User: The target is a head-tail adaptor protein from Acidobacteriota, possibly one domain of it.

Target sequence: MSEAKRKEREAEAEETRTIAGRRFRRQGGGAWVDTAYQPAQATVNVRRGSEQFRALVADTPELRSIANAFSGEVIVVWQGRAYRIR

Starting nanobody, numbered sequentially: QVQLQESGGGLVQAGGSLRLSCAASGSIISDYNMGWYRQAPGKLRELVAAIFTDGNLEYADSVKGRFTISRDNAKNTVYLQMNSLKAEDTAVYYCNALKFRGANAPRYWGQGTQVTVSS

Predicted structure:
């Protein structure tokens, strides 16, 4: 493997995280975005600590783990919907 | 398509222990987020414990410190070790498997095993 190829792979790894089986890429401004998120897809805004958030994560340990892994804004694609958790 | 069969349920006195097993076939469980859920009569099904493909775990607050989820990939089996059992742990326990297929994540369920905790 060439040095340039190795550096590219290392930089890509530094830009992404995998949580509960979903892969996230860091965006400018500090938000983390699910790599399955499509531009122009509408998001459902969900505030941490709200009743809406509690209902969303009640039976979905993946979303709970994802919300806990990131301190700021995260966009996760779940069952065809994009959730913006902030 | 994964098939799940739970076993190890039964009657146990409060304070006792029980180990549930979830044997999987048709797929390799290392590709799946695995979980245990439970449903008591008249209540909604609730999460008990989950083990993700990345090795991270989640537990319901009501079972932390008492229950342990684990996975044996060689046996294609997930376990729930239940210690310090209480009457409120009485429920049908269901094994669950989830694998991402793009933006979708179908869940597959076992048939359940009854756990009854007597006082």
């Amino acid at each position: 493997m060439s040095e340039a190829k190795r550096k590219e792979r290392e930089a890509e790894a530094e830009e992404t995280r995998t949580i509960a089986g979903r892969r996230f890429r860091r965006q400018g401004g500090g938000a983390w975005v699910d790599t399955a998120y499509q531009p122009a897809q509408a998001t459902v805004n969900v505030r941490r600590g709200s009743e809406q958030f509690r209902a969303l994560v009640a039976d979905t340990p993946e979303l709970r783990s994802i919300a806990n892994a990131f301190s700021g804004e995260v966009i996760v694609v779940w069952q065809g919907r994009a959730y913006r958790i902030r | 398509q994964v098939q799940l069969q739970e076993s190890g349920g039964g009657l146990v006195q409060a304070g006792g222990s029980l180990r549930l097993s979830c044997a999987a076939s048709g797929s390799i469980i290392s590709d799946y987020n695995m979980g245990w859920y439970r449903q008591a009569p008249g209540k909604l099904r609730e999460l008990v414990a989950a083990i993700f493909t990345d090795g991270n775990l989640e537990y319901a607050d009501s079972v932390k410190g008492r229950f342990t989820i684990s996975r044996d990939n060689a046996k294609n089996t997930v376990y729930l070790q239940m210690n310090s059992l209480k009457a409120e742990d009485t429920a049908v326990y269901y094994c669950n498997a989830l694998k991402f297929r793009g933006a979708n994540a179908p869940r597959y369920w076992g048939q359940g095993t009854q756990v009854t905790v007597s006082s």

Reply: Every structure and binding outcome here is a prediction from modeling, not a measurement.

User: Is the binder's N33R variant expected to keep, gain or lose binding?

Reply: It is likely to lose a great deal. N33, in CDR1, hydrogen-bonds to the target's A20 backbone and E62 side chain. The variant cannot be placed reliably. Arginine could pair with glutamate in principle, but may be too long for this spot.

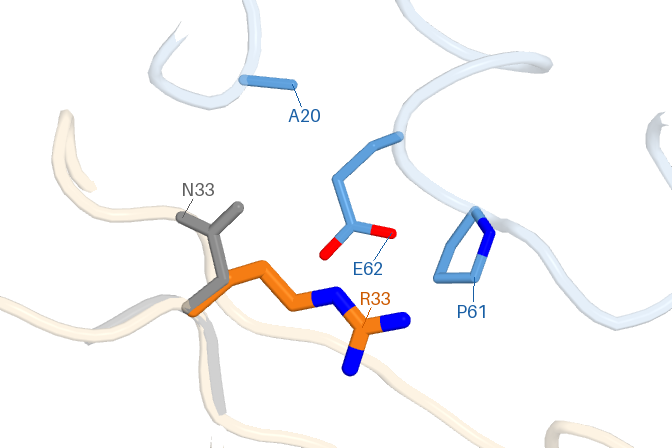
N33R on the earlier pose near A20, P61 and E62, with old side chains gray, new ones orange and target residues blue. Each close-up shows one of several predicted models, with close polar atoms joined by dashes; some don't hold up in repeat predictions, and the text doesn't count them.

User: Gain, loss or no change from F52G?

Reply: A large predicted loss. The CDR2 ring lies against the target's A20, P61, E62 and S65, while glycine makes no lasting contact. The binder shifts and its N33 trades A20 and E62 for G21, suggesting that the ring helps seat it.

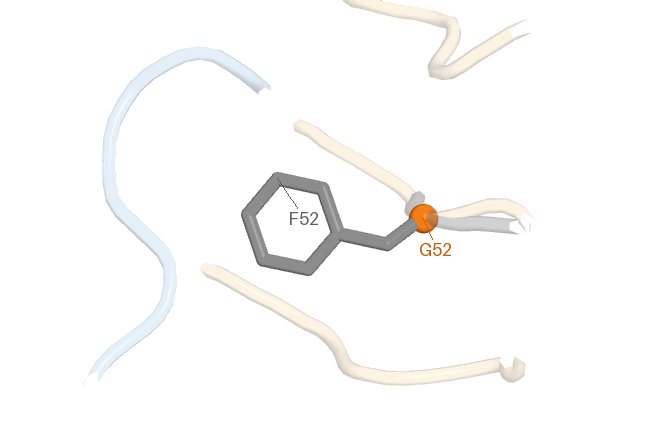
F52G, with the old binder overlaid on the new pose and no target residue near enough to draw.

User: Is A105H with P106D bad news for binding?

Reply: No, predicted binding rises, and this becomes the incumbent. In CDR3, A105 touches the target's W78 and bonds to Q79 through its backbone. Histidine rests against both, though that bond and the binder's R107 salt bridge to target E62 disappear. Neither residue at 106 holds a contact. The added surface may help, but the mutations are not separated.

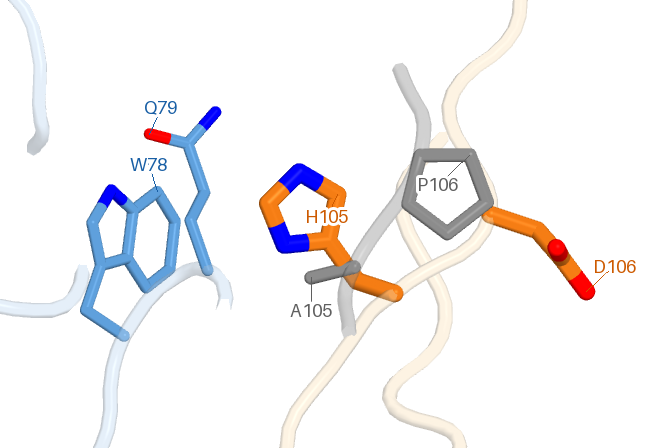
A105H and P106D with the target's W78 and Q79.

User: What happens when the binder carries L98G and F100Y?

Reply: Binding probably deteriorates sharply. In CDR3, L98 touches the target's E62 and W78, and glycine gives up both. Tyrosine keeps F100's contacts with target G21, R22 and W78, but not E62. Lost nonpolar cover on W78 is a plausible cause, though either mutation could contribute.

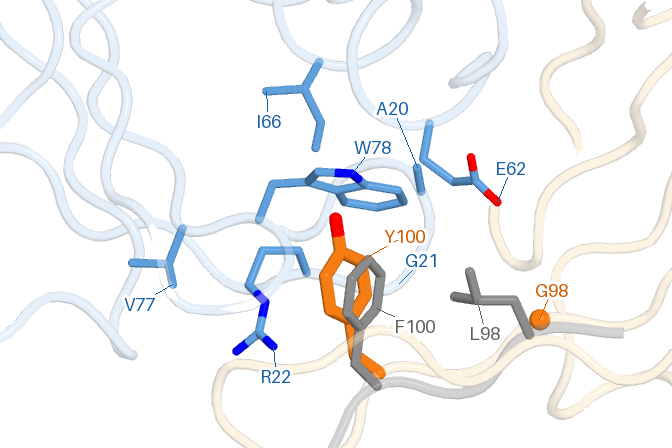
L98G and F100Y amid target residues including G21, R22, E62 and W78.

User: Should I worry about H105Y?

Reply: Yes, binding is predicted to worsen greatly. H105 sits against the target's W78 and Q79, and tyrosine leaves no trustworthy docked arrangement. The longer ring may not fit.

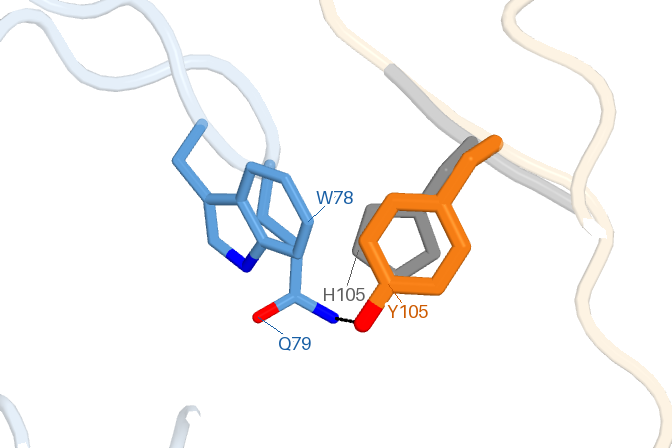
H105Y beside the target's W78 and Q79.

User: Is N104L expected to keep, gain or lose binding?

Reply: It is likely to gain, and becomes the incumbent. N104, in CDR3, only grazes the target's Q79 and G80, whereas leucine settles against Q79. The binder's H105 gains side-chain and backbone hydrogen bonds to Q79, and its Y59 backbone bonds to target R64. Leucine may steady the loop by covering glutamine's nonpolar stem.

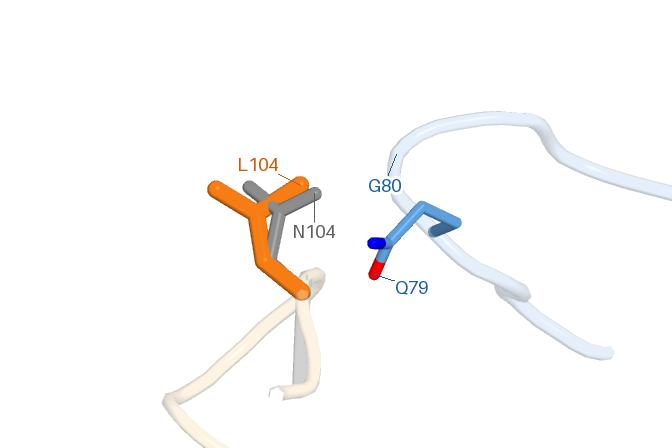
N104L beside the target's Q79 and G80.

User: Gain, loss or no change from E58Y with R107F?

Reply: A large predicted loss, with no dependable binding position. E58, in CDR2, touches the target's P61 and S65 and forms a salt bridge with R64, which tyrosine cannot do. R107, in CDR3, merely brushes target E62 and W78. Both charges go together, so neither can be singled out.

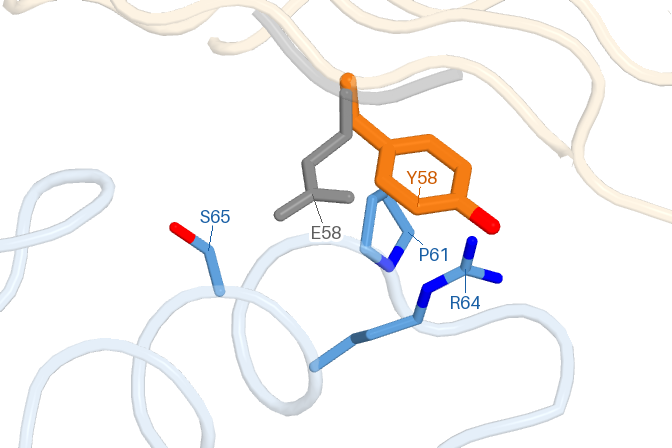
E58Y on the earlier pose near the target's P61, R64 and S65.

User: Is R107L alone bad news?

Reply: Yes, predicted binding suffers badly, and the model finds no convincing complex. R107's faint contacts with the target's E62 and W78 do not explain this. Its positive charge near E62 may matter.

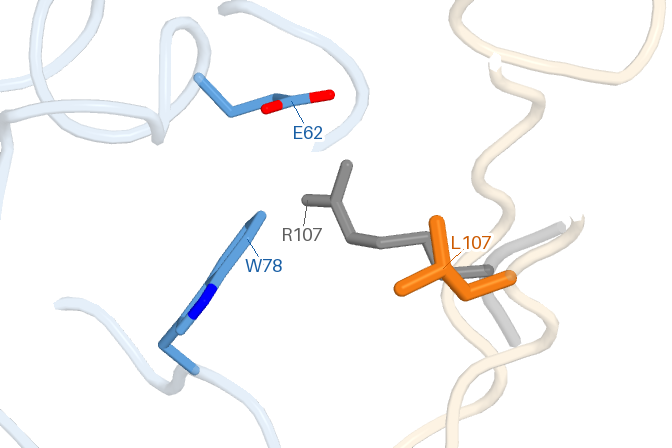
R107L on the earlier pose near the target's E62 and W78.

User: What happens with L98F, H105Y and R107E together?

Reply: Binding probably falls steeply, and the placement is uncertain. Larger rings replace L98 and H105, which both meet the target's W78, with H105 also bonding to Q79. R107E puts a negative charge near target E62. Crowding and repulsion are both possible, and H105Y has already fared poorly alone.

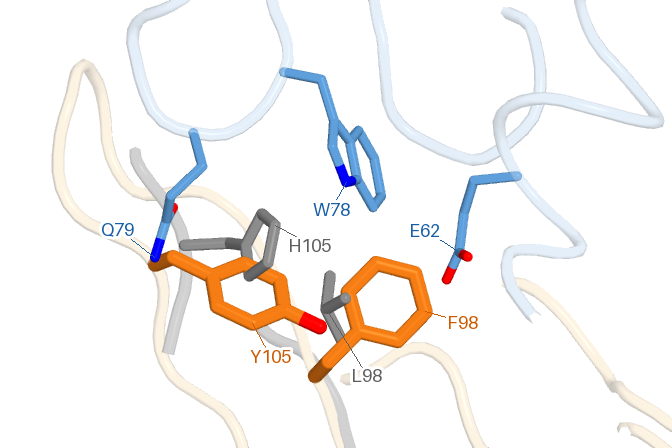
L98F and H105Y on the earlier pose near the target's E62, W78 and Q79.

User: Should I worry about A103S?

Reply: No, it seems to leave predicted binding about level, so the incumbent stays. The CDR3 backbone at A103 hydrogen-bonds to the backbone of target Q79 and G80. Serine keeps the G80 link, while the binder's Y37 loses its close fit with target D59. The hydroxyl apparently adds little.

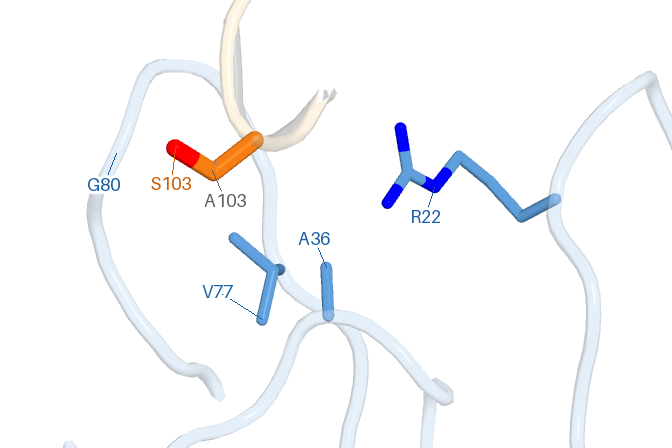
A103S near the target's R22, A36, V77 and G80.

User: Is L98G alone expected to keep, gain or lose binding?

Reply: It is likely to lose heavily. Leucine's contact with the target's W78 vanishes, as do the bonds from the binder's Y59 to R64 and its H105 side chain to Q79. New bonds to target A20 and E62 apparently cannot compensate. So removing this leucine is costly even without F100Y.

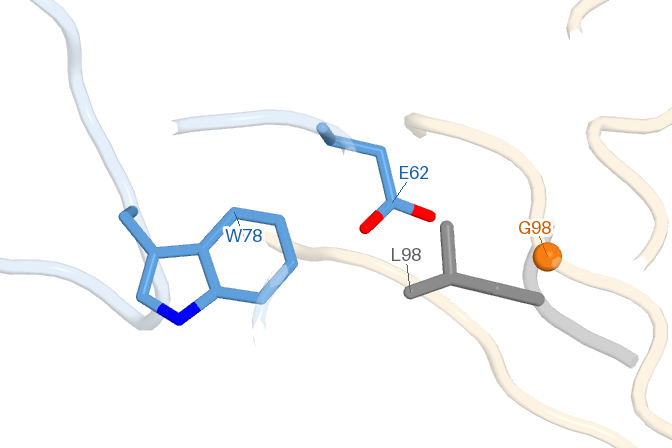
L98G near the target's E62 and W78.

User: Gain, loss or no change from N33G, F100W and L104I?

Reply: A large predicted loss, without a credible docking. Glycine cannot make N33's side-chain bonds to the target's A20 and E62. Tryptophan adds bulk where F100 meets target G21, R22 and W78, and isoleucine reshapes the residue lying against Q79. Their shares are unknown.

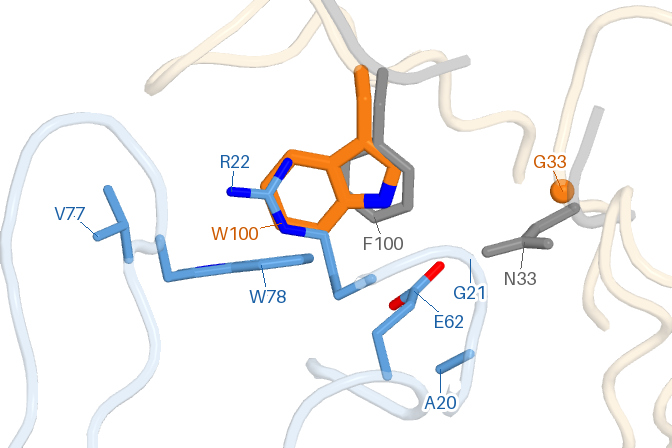
N33G and F100W amid target residues including A20, R22, E62 and W78.

User: Are N33G, E58Q and F100P bad news together?

Reply: Yes, predicted binding drops far, and no reliable arrangement emerges. N33's bonding side chain goes, glutamine lacks the charge that pairs E58 with the target's R64, and proline removes the aromatic ring against target W78. Any of these could be responsible.

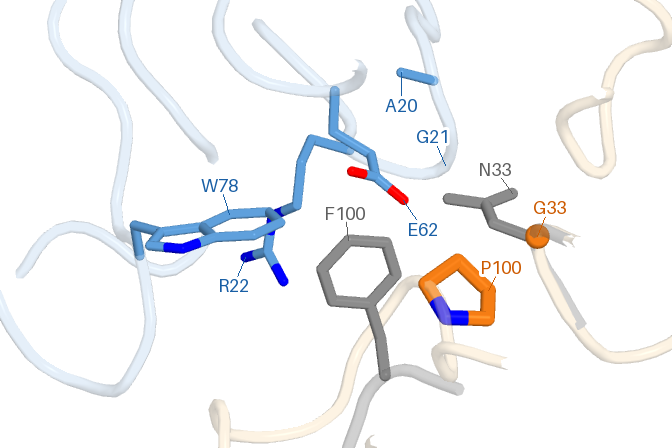
N33G and F100P on the earlier pose near the target's A20, G21, R22, E62 and W78.

User: What happens with N33K and F100Q?

Reply: Binding probably deteriorates severely, and the model cannot settle on a position. Lysine, like arginine, may be too long for N33's place by the target's A20 and E62. Glutamine puts a polar group where F100 covers target G21, R22 and W78. The effects cannot be separated.

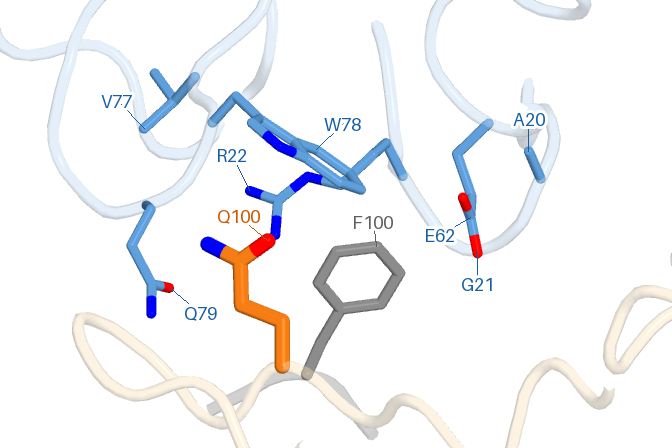
N33K and F100Q on the earlier pose near target residues including A20, R22, E62 and W78.

User: Should I worry about I28T, L57T and A103P?

Reply: No, they are predicted to enhance binding, and all three join the incumbent. Positions 28 in CDR1 and 57 in CDR2 have no lasting target contact before or after. P103 keeps alanine's backbone bonding with the target's Q79 and G80. Proline might stiffen the loop usefully, but the contacts do not explain the gain, and no mutation is isolated.

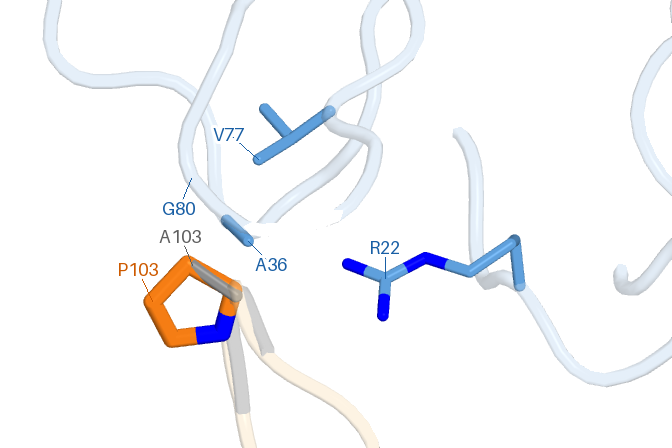
A103P near the target's R22, A36, V77 and G80.

User: Is L98V with F100L expected to keep, gain or lose binding?

Reply: It is likely to lose binding. Valine no longer reaches the target's W78 and only skims E62, while L100 still meets target G21, R22 and W78. The shorter reach at 98 fits the L98G result, though losing the ring at 100 may also count.

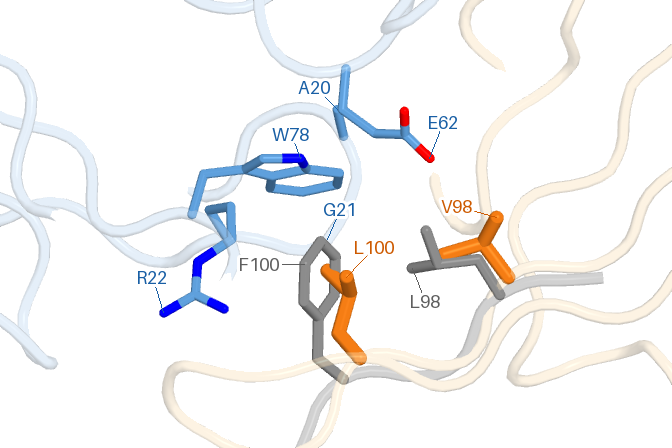
L98V and F100L near the target's A20, G21, R22, E62 and W78.

User: Which design is best overall?

Reply: The incumbent carrying I28T, L57T, A103P, N104L, A105H and P106D. Its predicted binding is far better than the start's, and its interface is modeled with confidence.

Final sequence: QVQLQESGGGLVQAGGSLRLSCAASGSTISDYNMGWYRQAPGKLRELVAAIFTDGNTEYADSVKGRFTISRDNAKNTVYLQMNSLKAEDTAVYYCNALKFRGPLHDRYWGQGTQVTVSS

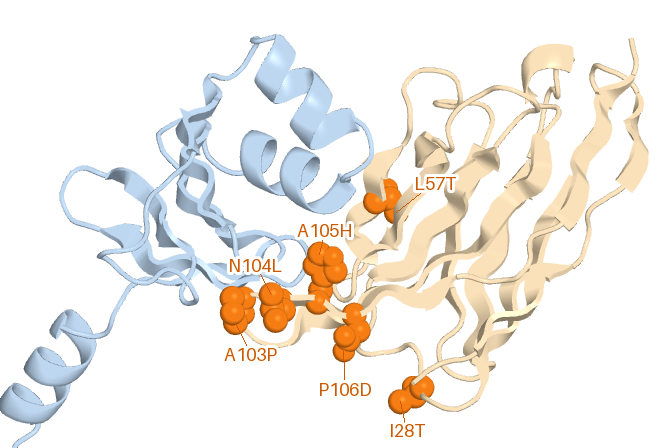
The whole final complex, target pale blue and binder pale orange, with side chains changed from the start as orange spheres.

User: What does this target want from a binder?

Reply: The predictions favor covering two neighboring patches. Around the target's P61 to S65 helix and A20, they favor a compact hydrogen-bonding N33 and an aromatic F52. The binder's L47, A50 and E58 also lie against P61, Y37 and L47 bond to D59, and Y59 bonds to R64. E58 seems worth keeping, though it is never changed alone and its salt bridge is absent from the final model.

Around the target's W78 to G80, they favor leucine's nonpolar reach at binder position 98, leucine at 104, and histidine at 105, which both nestles and hydrogen-bonds. F100 spans target G21, R22 and W78, although its replacements all come with other mutations. The binder's 102 and 103 bond through the backbone, and 103 tolerates alanine, serine or proline.

The predictions disfavor long positive side chains at 33, glycine at 52 or 98, tyrosine at 105, and replacing R107, however slight its contacts look.